User: Which surface of the target does this binder cover? The target is a heavy metal-associated domain protein from Eubacteriales, and the binder is a nanobody.

Target sequence: MTKVFINGMSCEHCVNRVKQALEAIGGLSAVRVDLNGRCATFEGKASNAALISAIEEIGFEVSKIEDDE

Starting nanobody: QVQLQESGGGLVQAGGSLRLSCKASGITVSSTLVTWYRQAPGKERELVALISRLGLIDTVDSVKGRFTISRDNVQNTVYLEMNNLKPEDTAVYYCNARRYYTGENYWGQGTQVTVSS

Folding the sequences together gives this model.
């Protein structure tokens, strides 16, 4: 499981945009976005570059990436 | 007016080194996501390395250990140091800067890197 901490999410439509951006990477599943926790979690593998690029392309900012593997 | 100016490309022999520069004006590199891409003849443009506003860095597996991205906030410049160059690294290298929040992004003109065997 990977957890990506995201700055700039302020409302529910931001949650949907982040979820869609992560799902577009491909190879990810169980994508959940937590507005109050300011993070997203998912299963599958993606490079840090792909995660950062996808989230920052839609106007938010990755502050940290935690990977339990 | 935002401009990105790449430099440092050229012809080198395999095993050689180059340092590319992406000098920005009209935008501050420390306040953006800066990404290096490359495009070889007949191939799609591919991400090579990035450095985020908060200083998160990643490089793709094919260049990991050989390429290093860094940022000089005083010179408003992002560098790509390329070591142990291989013929397959031959491409036009582009930098991209993306503003936080707005998503507006800007491209440089590209600089040619050619690695001969």
């Amino acid at each position: 499981m990977t957890k990506v901490f995201i700055n700039g999410m302020s409302c529910e439509h931001c949650v949907n945009r982040v979820k869609q951006a992560l799902e577009a990477i491909g190879g990810l599943s169980a994508v959940r976005v937590d507005l109050n926790g300011r993070c997203a979690t998912f299963e599958g593998k993606a490079s840090n570059a792909a995660l950062i690029s996808a989230i920052e392309e839609i106007g938010f900012e990755v502050s940290k990436i935690e990977d339990d593997e | 007016q935002v401009q990105l100016q790449e430099s440092g490309g050229g012809l080198v022999q395999a095993g050689g080194s180059l340092r590319l520069s992406c000098k920005a004006s009209g935008i501050t590199v420390s306040s953006t996501l800066v990404t290096w891409y490359r495009q070889a003849p007949g191939k799609e443009r591919e991400l090579v390395a990035l450095i985020s506003r908060l200083g998160l860095i990643d490089t793709v597996d094919s260049v990991k250990g050989r390429f290093t991205i860094s940022r000089d906030n005083v010179q408003n410049t992002v560098y790509l140091e390329m070591n142990n160059l291989k013929p397959e690294d031959t491409a036009v290298y582009y930098c991209n800067a993306r503003r936080y929040y707005t998503g507006e992004n800007y491209w440089g003109q590209g600089t040619q890197v050619t690695v001969s065997s």

Reply: It covers a helix, including the target's Asn48, Ala49, Ile52 and Glu57, and the neighbouring strand from Glu61 to Ser63. Residues are numbered sequentially along each chain, with no antibody numbering scheme. All structures and outcomes here are computed predictions, untested by experiment.

User: Each trial is compared with the best design so far, the parent. The binder's Tyr100, in CDR3, rests against the target's Glu61. Does Y100R enhance binding?

Reply: No, predicted binding is essentially unaltered, so the parent stays. Arg100 forms a salt bridge with Glu61, which probably just compensates for losing the ring's contact.

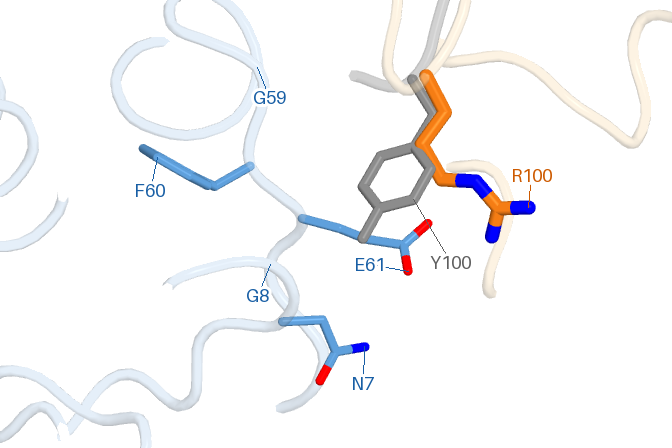
Y100R near the target's Gly59, Phe60 and Glu61, with the old side chain gray, the new one orange and target residues blue. Throughout, dashed lines are the polar contacts of just the one model drawn; only those that persist from model to model count as bonds in the text.

User: The binder's Leu33, in CDR1, touches the target's Ile52. Would it bind better or worse after L33H?

Reply: Worse, the prediction suggests, and the mutation is dropped. The variant cannot be placed reliably, but a polar ring is plausibly a poorer partner for isoleucine than leucine is.

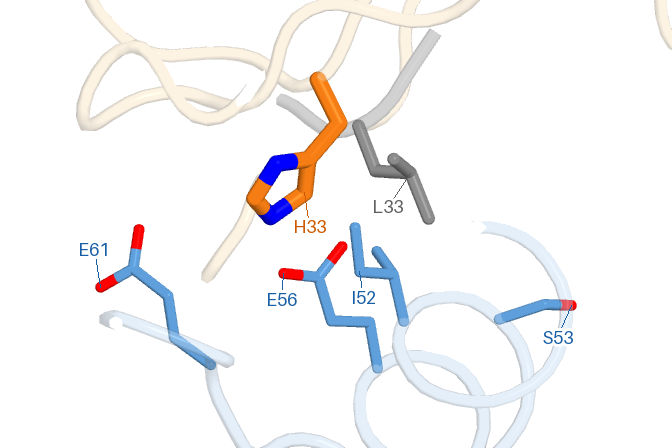
L33H beside the target's Ile52, Ser53 and Glu56.

User: In the binder's CDR2, Leu54 lies against the target's Glu61 and Ser63, while Asp58 touches the target's Asn48 and Ala49 and hydrogen-bonds to their backbone. Following L54R/D58A, how does binding compare?

Reply: It is predicted to be comparable, and neither mutation is kept. Arg54 retains both contacts and adds a salt bridge to Glu61. Ala58 keeps its neighbours but loses the hydrogen bonds, and the binder's Tyr100 now touches and hydrogen-bonds to the target's Glu56. The mutations could each be neutral or could cancel out.

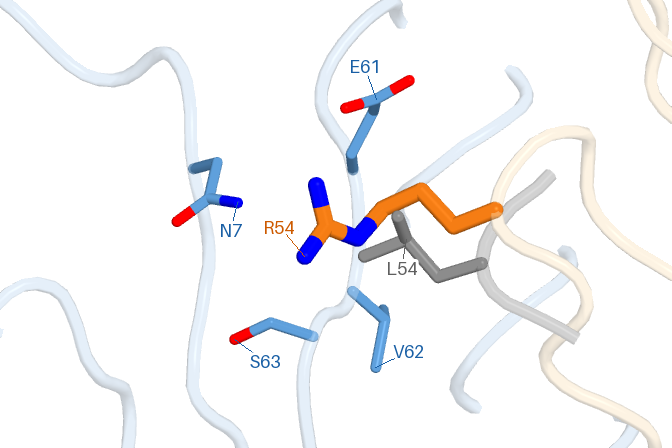
L54R with the target's Asn7, Glu61, Val62 and Ser63.

User: The binder's Leu50, in CDR2, sits on the target's Ala49 and Ile52. Does L50Y enhance binding?

Reply: No, it sharply reduces predicted binding and is discarded. No dependable pose emerges. Tyrosine may simply be too bulky for this close fit against the helix.

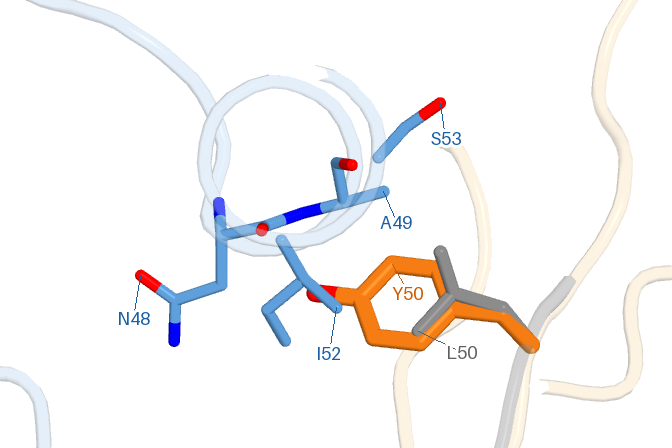
L50Y, laid onto the earlier design's pose, with the target's Asn48, Ala49, Ile52 and Ser53.

User: The binder's Leu56, also in CDR2, contacts the target's Ile52 and Val62. Better or worse after L56N?

Reply: Far worse, by prediction, so leucine stays. The variant's placement is uncertain, but an amide between two hydrophobic side chains would likely give up water without finding hydrogen-bond partners.

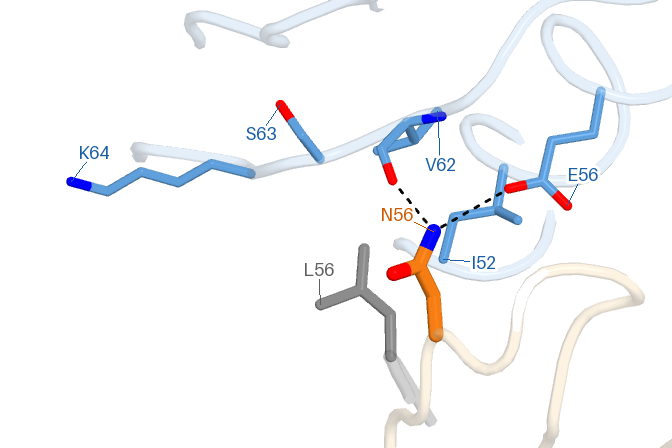
L56N near the target's Ile52, Val62 and Ser63.

User: Back to the binder's Leu33, against the target's Ile52. How does L33Y compare with the parent?

Reply: It is expected to bind worse and is set aside. Its pose is unresolved. With histidine also unfavorable, the position may be poorly shaped for rings.

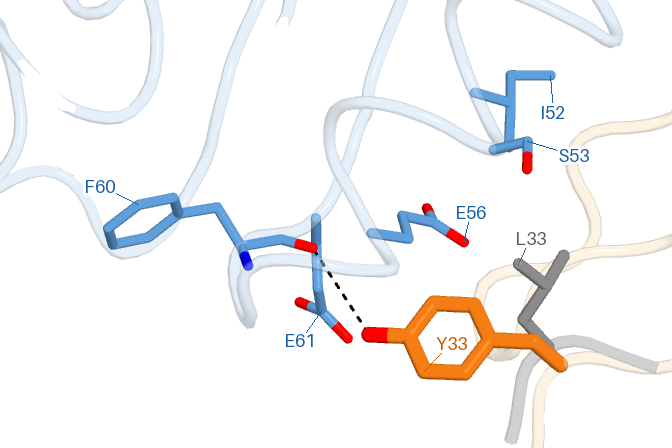
L33Y beside the target's Ile52, Glu56 and Phe60.

User: Does L56I enhance binding, where the binder's leucine meets the target's Ile52 and Val62?

Reply: No, modelled binding is about the same, and the parent stands. Ile56 keeps both contacts and also reaches the target's Ser63. Set beside asparagine, this suggests that hydrophobic character matters more here than exact branching.

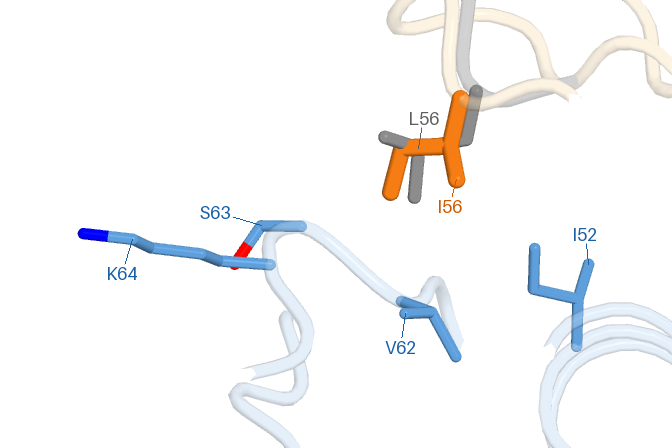
L56I with the target's Ile52, Val62 and Ser63.

User: The binder's Leu54 lies on the target's Glu61 and Ser63. Would L54K be better or worse?

Reply: Worse, according to the prediction, so it is not kept. There is no trustworthy pose to explain why. Arginine was tolerated here alongside D58A, but a positive charge near Glu61 seems insufficient by itself.

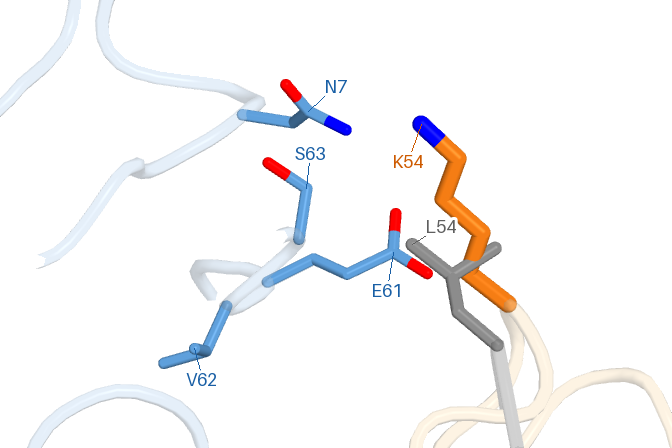
L54K near the target's Glu61, Val62 and Ser63.

User: The binder's Arg53, in CDR2, forms a salt bridge with the target's Glu61. Following R53Y, how does it compare?

Reply: It is predicted to bind far worse, and arginine stays. The complex is no longer well defined. Tyrosine cannot supply the charge pair, which may help anchor this loop.

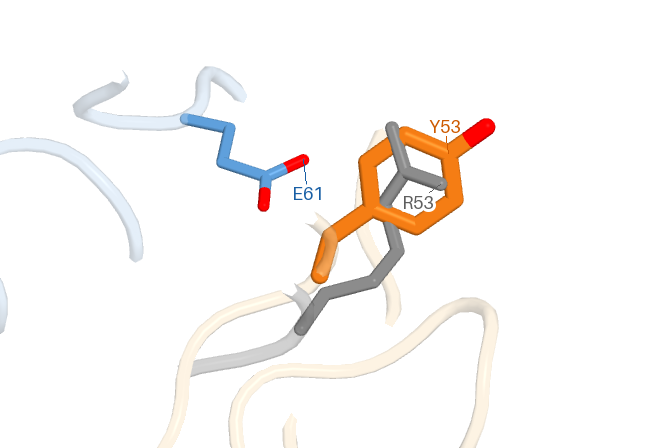
R53Y with the target's Glu61.

User: Does L50V enhance binding, given that the binder's Leu50 covers the target's Ala49 and Ile52?

Reply: No, it reduces predicted binding and is dropped. The pose is uncertain, but valine may be too short to reach the helix. With tyrosine also disfavored, the position appears sensitive to size in both directions.

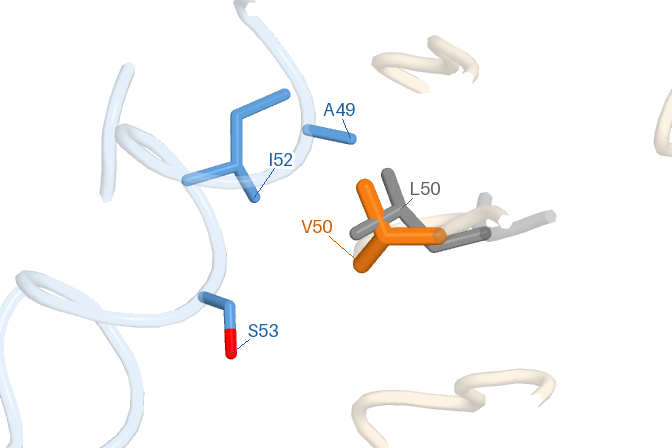
L50V beside the target's Ala49, Ile52 and Ser53.

User: Would the binder do better or worse with R53H, replacing the arginine paired with the target's Glu61?

Reply: Worse in the model, though less drastically than with tyrosine, and the parent remains. Again no reliable pose is found. Histidine is shorter and mostly uncharged at neutral pH, so it probably cannot replace the salt bridge.

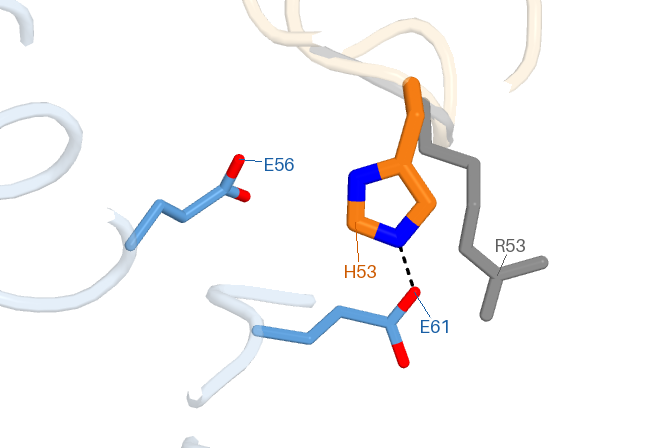
R53H near the target's Glu56 and Glu61.

User: The binder's Tyr101, in CDR3, only grazes the target's Gly59. Following Y101R, how does binding compare?

Reply: It is predicted to bind better, and this variant becomes the parent. Arg101 also just brushes Gly59, so contacts do not explain the gain. Longer-range attraction to the target's acidic surface is one possibility.

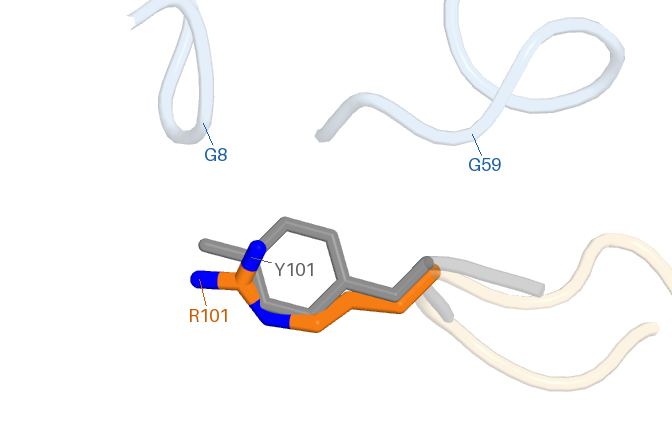
Y101R with the target's Gly8 and Gly59.

User: In this parent, the binder's Leu33 touches the target's Ile52 and Glu56. Does L33Q enhance binding?

Reply: No, predicted binding falls steeply, so leucine stays. The variant has no clear pose. Glutamine is flexible but polar, which suggests that rings are not the only problem and that a compact nonpolar side chain suits this spot.

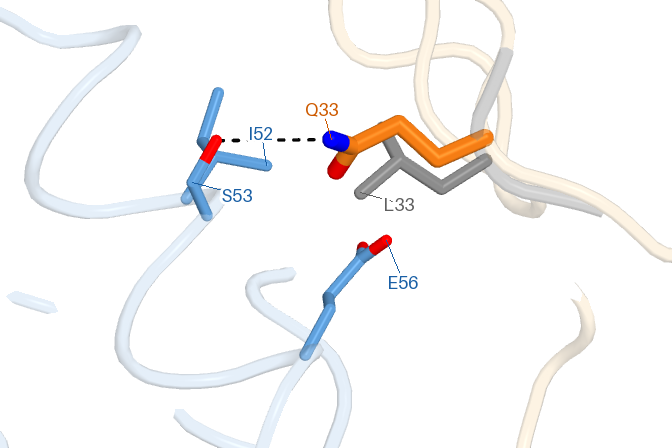
L33Q beside the target's Ile52, Ser53 and Glu56.

User: The binder's Asp58 touches the target's Asn48 and Ala49 and hydrogen-bonds to their backbone. Better or worse with D58A alone?

Reply: Better, the model predicts, and it joins Y101R in the parent. Ala58 loses the hydrogen bonds but keeps both contacts, while the binder's Leu50 gains the target's Ser53 and its Leu56 gains the target's Ser63. Removing a partly buried charge may let CDR2 settle closer. L54R may have masked this benefit earlier, although that parent was different.

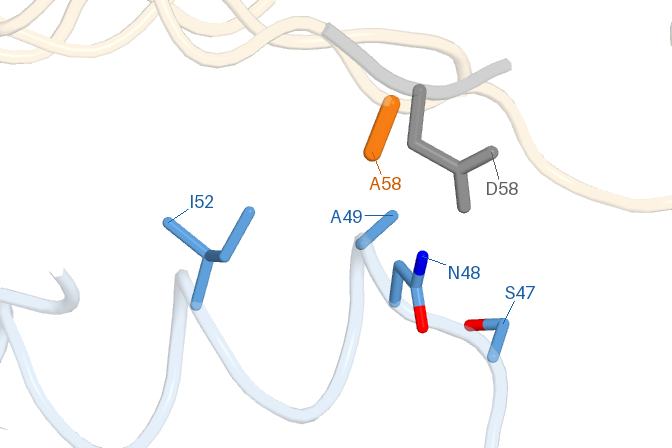
D58A with the target's Ser47, Asn48, Ala49 and Ile52.

User: The binder's Leu33 now only skims the target's Ile52 and Glu56, and its Arg99, in CDR3, makes no lasting contact. How does L33S/R99E compare?

Reply: It is expected to bind worse, and both mutations are dropped. Ser33 hydrogen-bonds to Glu56, and Glu99 makes no lasting contact either. The binder's Arg98 gains contact with Glu56, but its Leu50 loses the target's Ala49. Either lost hydrophobic bulk or a charge reversal near an acidic surface could be responsible.

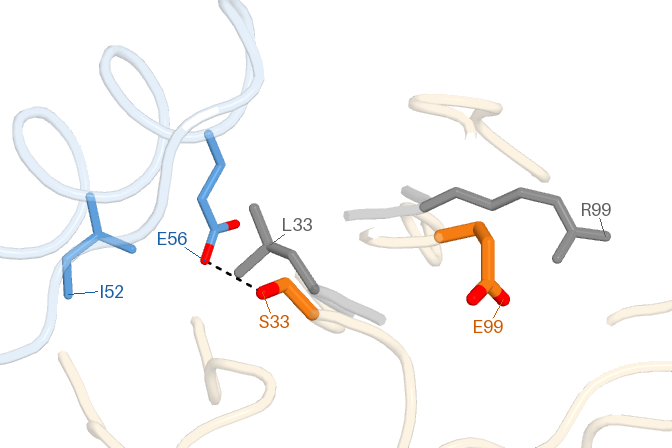
L33S/R99E with the target's Ile52 and Glu56.

User: The binder's Leu50 covers the target's Ala49, Ile52 and Ser53, and its Arg98, in CDR3, leans on the target's Glu57. Does L50I/R98Y enhance binding?

Reply: No, it lowers predicted binding, and the parent stays. Ile50 keeps the same partners, and Tyr98 touches Glu57 and hydrogen-bonds to its backbone. The binder's Tyr100 leaves the target's Glu61 to touch and hydrogen-bond to Glu56. Altered branching or the lost positive charge might outweigh the new bonds, but the mutations cannot be separated.

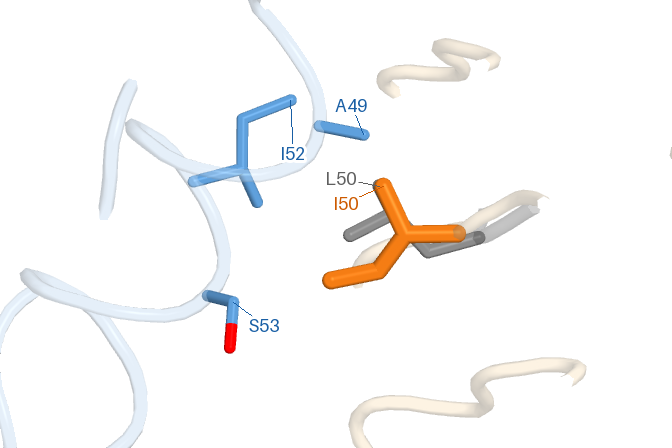
L50I beside the target's Ala49, Ile52 and Ser53.

User: Neither the binder's Ile57, in CDR2, nor its Gly103, in CDR3, makes a steady contact with the target. Better or worse after I57E/G103L?

Reply: Better, by prediction, and both are carried forward. The binder's Glu57 stays clear of the target, while Leu103 settles against the target's Ile58. That new hydrophobic contact is a plausible explanation, though neither mutation is assessed alone.

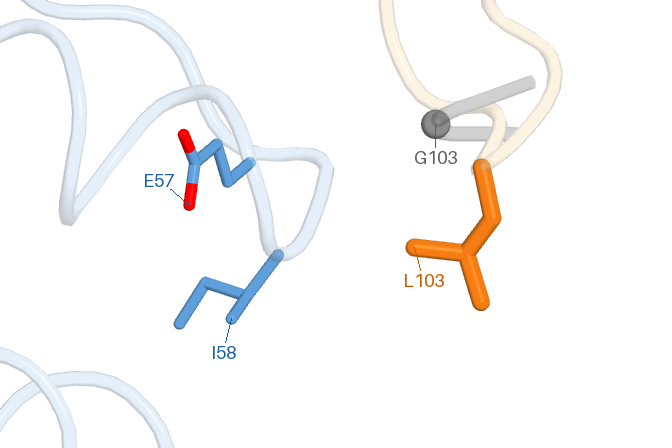
G103L with the target's Glu57 and Ile58.

User: Which design is best overall?

Reply: The one carrying I57E/D58A/Y101R/G103L. It is predicted to bind far better than the starting nanobody, with a confidently modelled interface.

Final sequence: QVQLQESGGGLVQAGGSLRLSCKASGITVSSTLVTWYRQAPGKERELVALISRLGLEATVDSVKGRFTISRDNVQNTVYLEMNNLKPEDTAVYYCNARRYRTLENYWGQGTQVTVSS

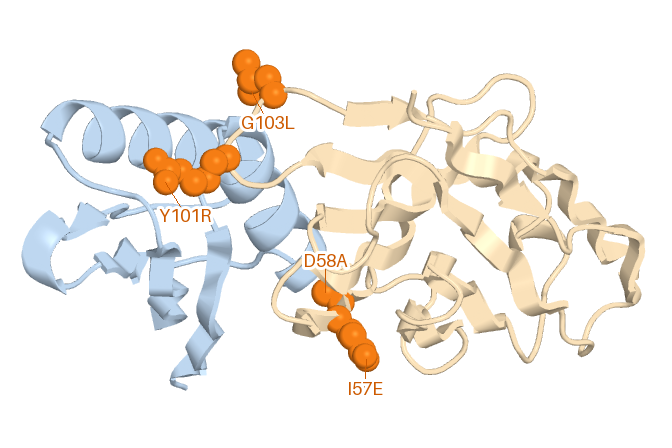
The whole final complex, with the target pale blue, the binder pale orange and side chains that differ from the start as orange spheres.

User: What does this target want from a binder?

Reply: The predictions favor aliphatic side chains over the target's Ala49, Ile52 and Val62: leucine at binder position 50, and leucine or isoleucine at 56. The binder's framework Leu47 also touches Ala49, but is never varied. Leucine is preferred at 33, even though its final contact is marginal.

At the target's Glu61, they favor the binder's Arg53 as a salt-bridge partner, with Leu54 alongside and tyrosine or arginine at 100. Elsewhere in the binder, they prefer alanine to aspartate at 58 and arginine to tyrosine at 101. Arg98 is retained against the target's Glu57, and Leu103, supported only together with I57E, extends the interface to the target's Ile58.

They disfavor polar or aromatic replacements at binder position 33, tyrosine or valine at 50, uncharged rings at 53, lysine at 54 and asparagine at 56. An added hydrogen bond or salt bridge does not by itself signal better predicted binding.